Student: The target is a heavy-metal-associated domain-containing protein from Candidatus Fermentithermobacillaceae bacterium: MKTVDLKIKGMGCSHCEKRVADSLRKIGVLESTVSAKTGSARVTFDPAKISVDMLEKAVSDAGYQVIGVSEA

The starting nanobody, numbered sequentially: QVQLQESGGGLVQPGGSLRLSCAASGRTFGTIEDSWFRQAPGKEREFVAVAHRKYNLTFYADSVQGRFTVSRDDAKNTVYLQMNSLKPEDTAVYYCAIRIRLSSSSTQVYWGQGTQVTVSS

Predicted complex (target, then binder):
């Protein structure tokens, strides 16, 4: 199980937080904490099942863009 | 298309080291991840390591963390798995895989044929 921080462009409100969190939950992440205030999400996932590319796609499907990923 | 060739497997004593290589050829433009999996007889294939190119991130299974290291030689289009402090439990067929981005919304994974690693006294 691994945790990363996503830096997300375009997330400006608390409604945005729910959209991103729901999209991440839909692909099966174990935990997420999304903050519009910092423009970031901390995501815990199983790297055997979920790739970083899938995390990026989930954020894109929610209408925003990942511009950075770092290990937490 | 895409061909992956693993090499460097073999028989080694507990505590020993091996370095696996995975040479990629063919249409590998757009590769975003390099990974290693392994499968022991009678078990499901399990995750060993993944290196994500864009963010320079590498993740390891807990069972190999601190003992295994992934590296890459871009000029040779080759990814490596350095395996140190090997244990009998590391005995398996090791597979490399690459993930290639096909479009903004799709990727495809390609697998090698595998190389046997046996850790036994």
């Amino acid at each position: 199980m691994k945790t990363v921080d996503l830096k997300i462009k375009g997330m400006g409100c608390s409604h945005c937080e729910k959209r991103v969190a729901d999209s991440l939950r839909k692909i099966g992440v174990l935990e997420s904490t999304v903050s519009a205030k910092t423009g970031s999400a901390r995501v815990t996932f199983d790297p055997a099942k979920i790739s970083v590319d899938m995390l990026e796609k989930a954020v894109s499907d929610a209408g925003y863009q990942v511009i950075g990923v770092s290990e937490a | 298309q895409v061909q992956l060739q693993e090499s460097g497997g073999g028989l080694v004593q507990p505590g020993g080291s091996l370095r696996l290589s995975c040479a990629a050829s063919g249409r590998t433009f757009g590769t975003i991840e390099d990974s290693w999996f392994r499968q022991a007889p009678g078990k499901e294939r399990e995750f060993v390591a993944v290196a994500h190119r864009k963010y320079n991130l590498t993740f390891y299974a807990d069972s190999v963390q601190g003992r295994f290291t992934v590296s890459r030689d871009d000029a040779k289009n080759t990814v490596y798995l350095q395996m140190n402090s090997l244990k009998p439990e590391d005995t398996a067929v090791y597979y490399c895989a690459i993930r290639i981005r096909l479009s903004s919304s799709s990727t495809q994974v390609y697998w090698g044929q595998g190389t046997q690693v046996t850790v036994s006294s």

Tutor: All structures and shifts in binding here are computed, with no measurement to confirm them.

Student: What do Y55Q, R101N, S105Q and T107N do? In CDR2, Tyr55 touches target Val52, Glu56, Gly68 and Val69, while CDR3's Arg101 salt-bridges target Asp53. The other two barely reach the target.

Tutor: Predicted affinity decreases. Gln55 keeps a hydrogen bond to target Glu56 but loses Gly68 and Val69, and Asn101 forms no salt bridge. Either loss could matter.

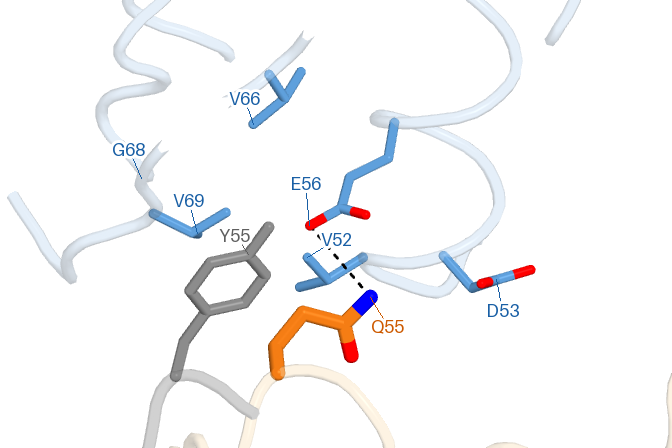
Y55Q near target Val52, Glu56 and Val69, with the old side chain gray, the new orange and target residues blue. Each close-up shows one of several predicted models, with close polar atoms joined by dashes; the description keeps to bonds found in a majority of the models.

Student: And H52Y, F59I and V109T? In CDR2, His52 touches target Val52, and Phe59 meets target Lys2, Val4, Phe45 and Glu71. Val109 has no steady contact.

Tutor: This design is predicted to bind better and becomes the incumbent. Tyr52 adds target Ser51 and hydrogen-bonds to Val52's backbone, perhaps outweighing Ile59's smaller footprint on target Lys2 and Pro47.

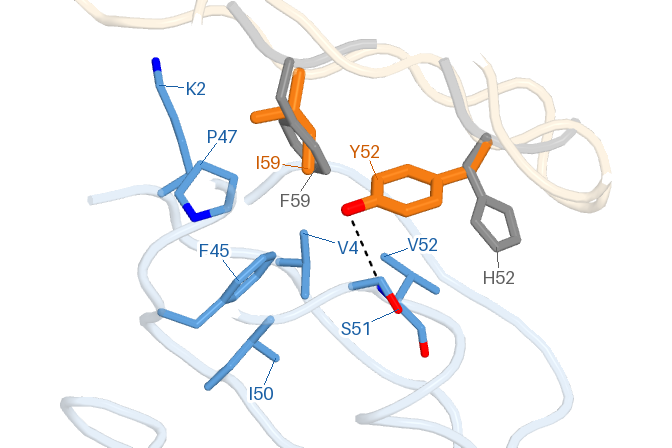
F59I and H52Y near target Lys2, Pro47, Ser51 and Val52.

Student: What about Y52P, L57S, T58F and R99S? Besides Tyr52's contacts, Leu57 rests against target Val69 and Glu71, Thr58 grazes Glu71, and CDR3's Arg99 grazes target Ser51.

Tutor: It is predicted to bind far worse, with no reliable placement. Losing the ring and the leucine probably removes useful packing.

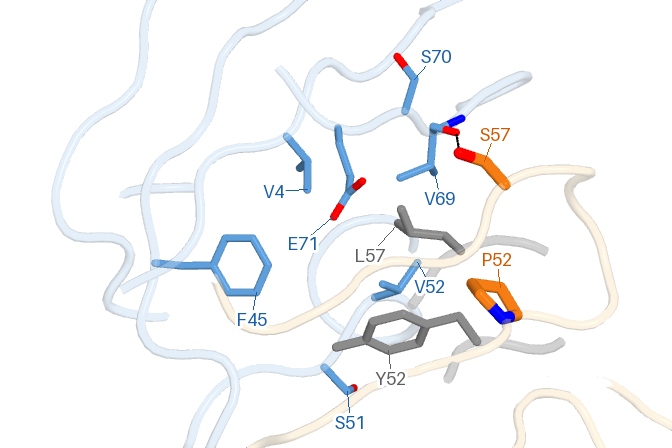
L57S and Y52P near target Val52, Val69 and Glu71.

Student: F29S, Y52R, I59F and T109V? Of these, only Tyr52 and Ile59 touch the target steadily.

Tutor: Predicted affinity decreases sharply, and the binding position is uncertain. Charged arginine may suit the target's greasy Val52 poorly.

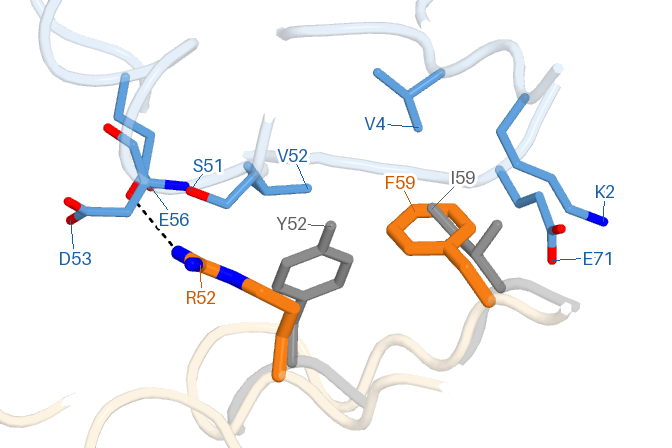
I59F and Y52R near target Lys2, Val4 and Val52.

Student: Y52W, Y55F and R99A? Both tyrosines touch target Val52 and make hydrogen bonds, while Arg99 skims target Ser51.

Tutor: The design is predicted to bind more weakly. Trp52 reaches target Glu56 and Val69, and Phe55 shifts along the target strand from Val66 to Val69. Both hydrogen bonds vanish, which may be the cost, and Ala99 loses contact.

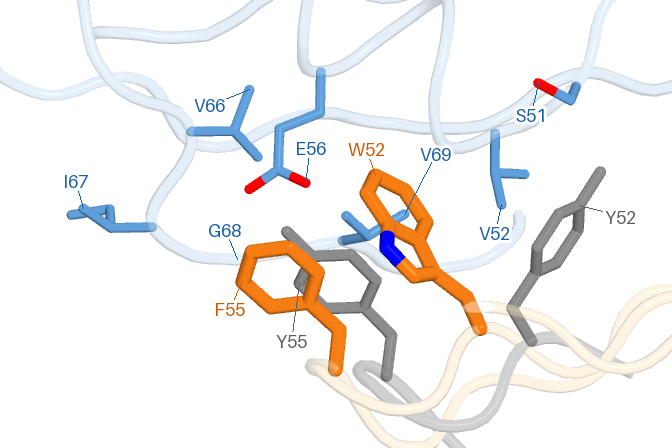
Y55F and Y52W near target Val52, Glu56 and Val69.

Student: T31I, K54R, I59F and L102I? Lys54 salt-bridges target Glu56, and Ile59 touches target Lys2 and Pro47. The others lack steady contacts.

Tutor: Predicted affinity is about unchanged, so the incumbent stays. Arg54 keeps the charge and the bridge, while Phe59 trades target Pro47 for Val4 and Glu71.

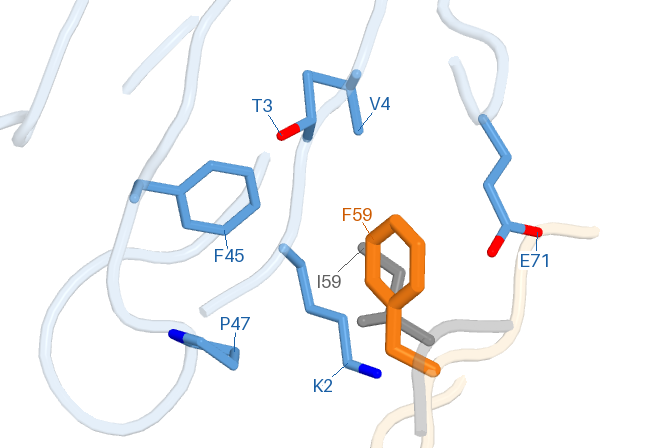
I59F near target Lys2, Val4, Pro47 and Glu71.

Student: Y55L and R101K? Tyr55 lies between the target's helix and strand, hydrogen-bonded to Glu56, and Arg101 pairs with target Asp53.

Tutor: This pair is predicted to bind much more weakly, without a dependable structure. Lysine retains the charge, so I suspect leucine's missing ring and hydroxyl, though neither change is isolated.

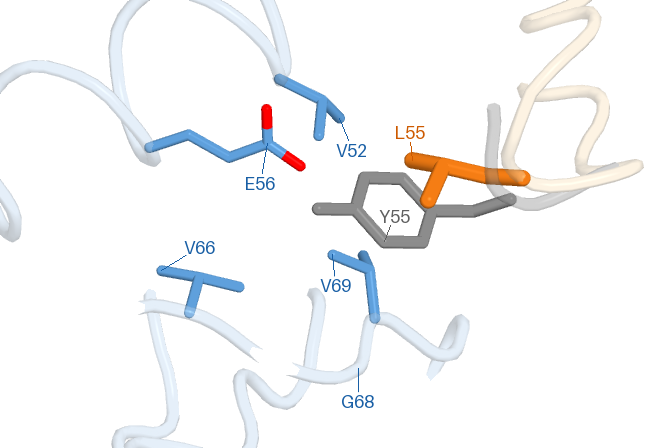
Y55L near target Val52, Glu56 and Val69.

Student: I32L and S104T? CDR1's Ile32 leans on target Asp53, and Ser104 has no steady partner.

Tutor: Predicted affinity increases, and both carry forward. Leu32 still touches target Asp53, Thr104 gains nothing, and Tyr52's hydrogen bond disappears, so the contacts don't explain it.

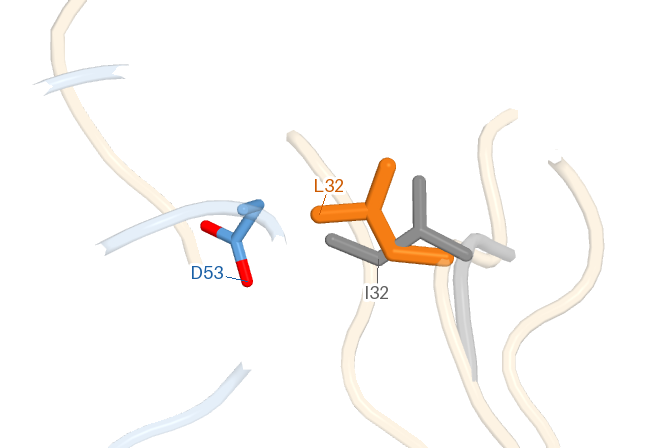
I32L beside target Asp53.

Student: I59F, L102P and S103G? Ile59 now touches only target Lys2, and the CDR3 pair has no lasting contact.

Tutor: It is predicted to bind worse, although Phe59 adds target Val4 and Glu71. Phe59 appeared earlier without a net penalty, so proline and glycine may be disturbing the loop.

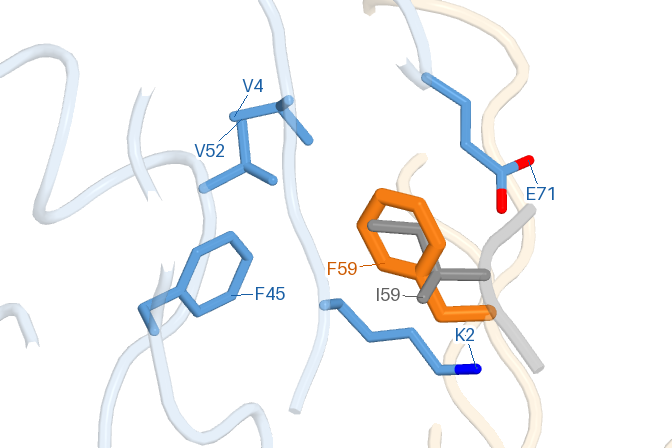
I59F near target Lys2, Val4 and Glu71.

Student: I59F with R101Y? The old residues meet target Lys2 and Asp53, respectively.

Tutor: Predicted affinity decreases greatly. Phe59 spreads over target Val4, Phe45 and Glu71 as well, but Tyr101 has no steady contact. The lost salt bridge is the likelier cause.

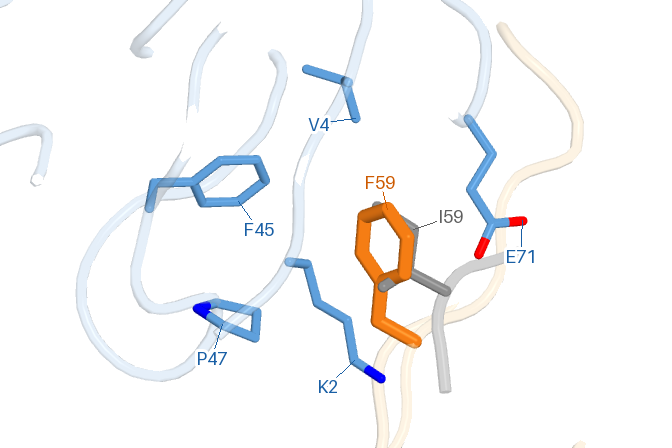
I59F near target Lys2, Val4, Phe45 and Glu71.

Student: L32E, E33V, Y55S and R99L? Leu32 and Glu33 sit by target Asp53, and Tyr55 still bonds to target Glu56. Arg99 now salt-bridges Asp53 and hydrogen-bonds to target Ser51.

Tutor: The design is predicted to bind far worse, and cannot be placed reliably. Glu32 may repel target Asp53 just as Arg99's countercharge goes, and serine is probably too small to replace the ring.

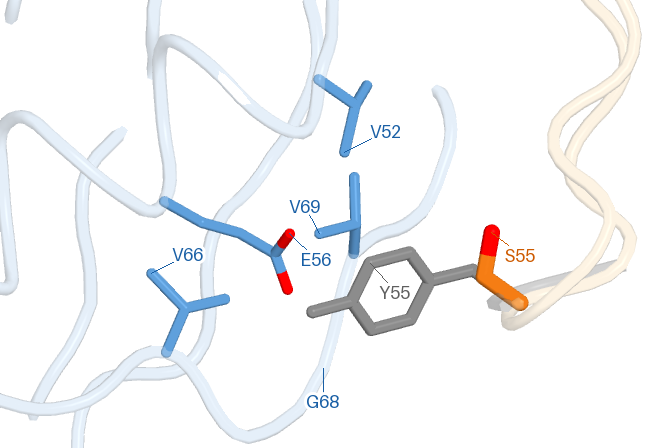
Y55S overlaid on the earlier design's pose, near target Val52, Glu56 and Val69.

Student: Y55W, N56G, S106G and T107P? Tyr55 covers target Val52, Glu56, Gly68 and Val69, and Thr107 brushes target Asp53. The others have no steady contact.

Tutor: This one is predicted to bind more tightly and becomes the incumbent. Trp55 keeps the hydrogen bond to target Glu56 and covers Val66 through Val69, plausibly because indole combines a broad face with an NH donor. The glycines and proline may reshape the loops too. Arg101's bridge goes, while Arg99 now also nestles against target Asp53.

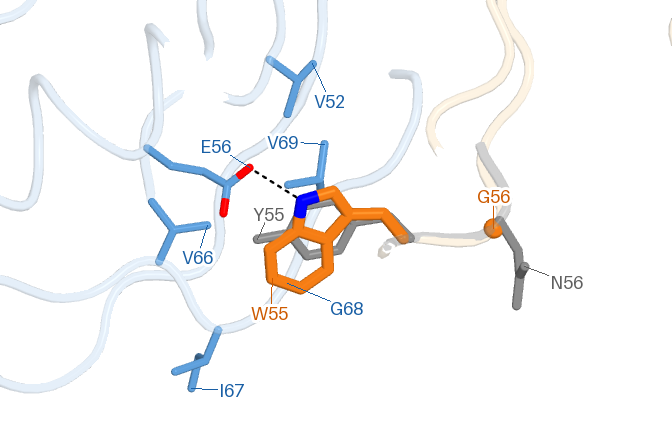
Y55W and N56G near target Glu56 and Val66 through Val69.

Student: L32I, E33D and Y52H? Leu32 touches target Asp53, Glu33 hydrogen-bonds to target Ser51, and Tyr52 meets target Val52.

Tutor: There is a large decrease in predicted affinity. Ile32 and His52 keep those partners, but the shorter Asp33 hardly reaches target Ser51, and Arg99 leaves Asp53 for Ser51. That rearrangement may be responsible.

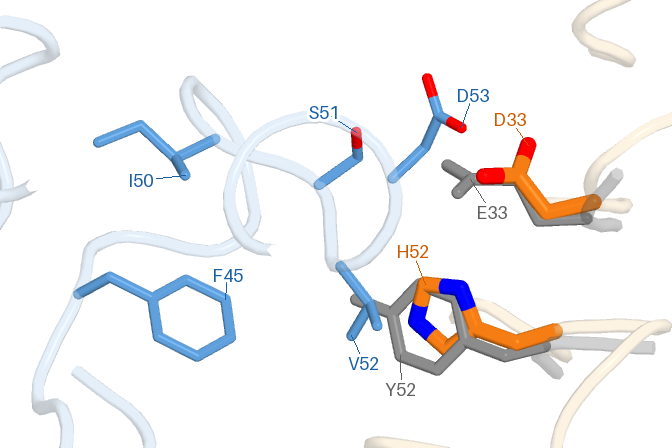
Y52H and E33D near target Ser51, Val52 and Asp53.

Student: Y52M, K54Y and T58L? Tyr52 sits against target Val52, Lys54 bridges to target Glu56, and Thr58 skims target Glu71.

Tutor: It is predicted to bind much more weakly, with no trustworthy arrangement. Losing both a ring and a charge pair could explain that.

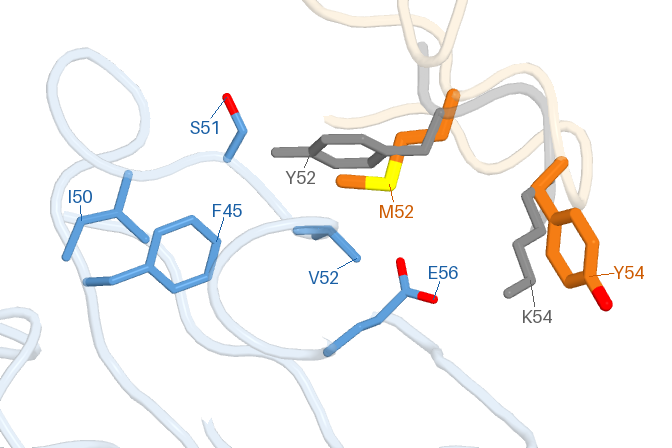
Y52M and K54Y overlaid on the earlier design's pose, near target Val52 and Glu56.

Student: Y52R, L57E and R99S? These residues touch the target at Val52, at Ser70 and Glu71, and at Asp53, respectively.

Tutor: Predicted affinity decreases steeply, and the docking is unclear. Glu57 would probably repel target Glu71, and serine cannot replace Arg99's charge.

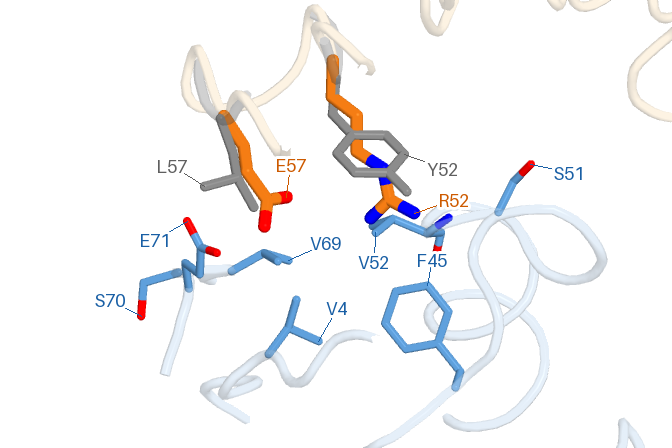
Y52R and L57E overlaid on the earlier design's pose, near target Val52, Ser70 and Glu71.

Student: I59Y and P107M? Ile59 contacts target Lys2, and Pro107 grazes target Asp53.

Tutor: The design is predicted to bind far worse. Tyr59 adds target Val4 and Glu71, yet Met107 loses contact, Glu33 drops its bond to target Ser51, and Leu57 leaves Glu71. The bulkier residues may nudge the binder out of position.

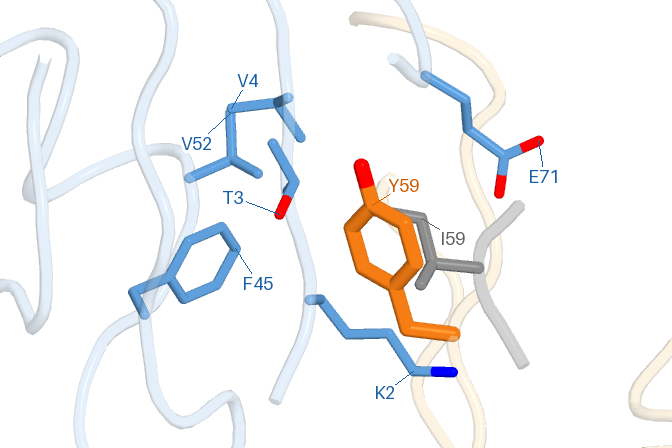
I59Y near target Lys2, Val4 and Glu71.

Student: W55Y and R99D? Trp55 lies along target Val66 through Val69 and bonds to Glu56, while Arg99 pairs with target Asp53.

Tutor: This pair is predicted to bind far more weakly, with no convincing placement. Tyr55 served earlier incumbents, so repulsion between Asp99 and target Asp53 is the stronger suspect.

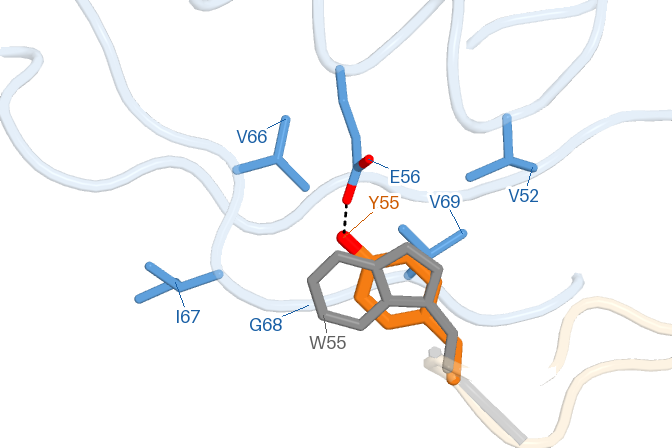
W55Y near target Glu56 and Val66 through Val69.

Student: Which design is best overall?

Tutor: The one carrying I32L, H52Y, Y55W, N56G, F59I, S104T, S106G, T107P and V109T. It is predicted to bind far better than the start, with a confidently modelled interface: QVQLQESGGGLVQPGGSLRLSCAASGRTFGTLEDSWFRQAPGKEREFVAVAYRKWGLTIYADSVQGRFTVSRDDAKNTVYLQMNSLKPEDTAVYYCAIRIRLSTSGPQTYWGQGTQVTVSS

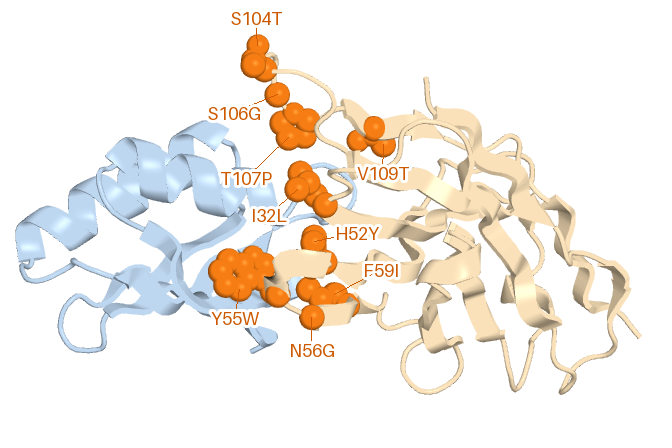
The final complex, target pale blue and binder pale orange, with changed side chains as orange spheres.

Student: What does this target want from a binder?

Tutor: Changes came in groups, so individual preferences are inferences. The predictions favor an aromatic hydrogen-bond donor at binder position 55, especially tryptophan, spanning target Glu56 and the neighboring strand, and tyrosine at 52 against target Val52. They favor positive charges facing the acidic helix: lysine or arginine at 54 for Glu56, and arginine at 99 or 101 for Asp53.

Around that core, they favor Leu32 by target Asp53, Glu33 reaching target Ser51, and Leu57 along target Ser70 and Glu71. Ile59 suffices beside target Lys2, which the framework's Tyr60 backbone and Asp62 also hold. Avoid new acids near target Asp53 or Glu71, losing the rings at binder positions 52 and 55, and enlarging 59 merely to gain contacts.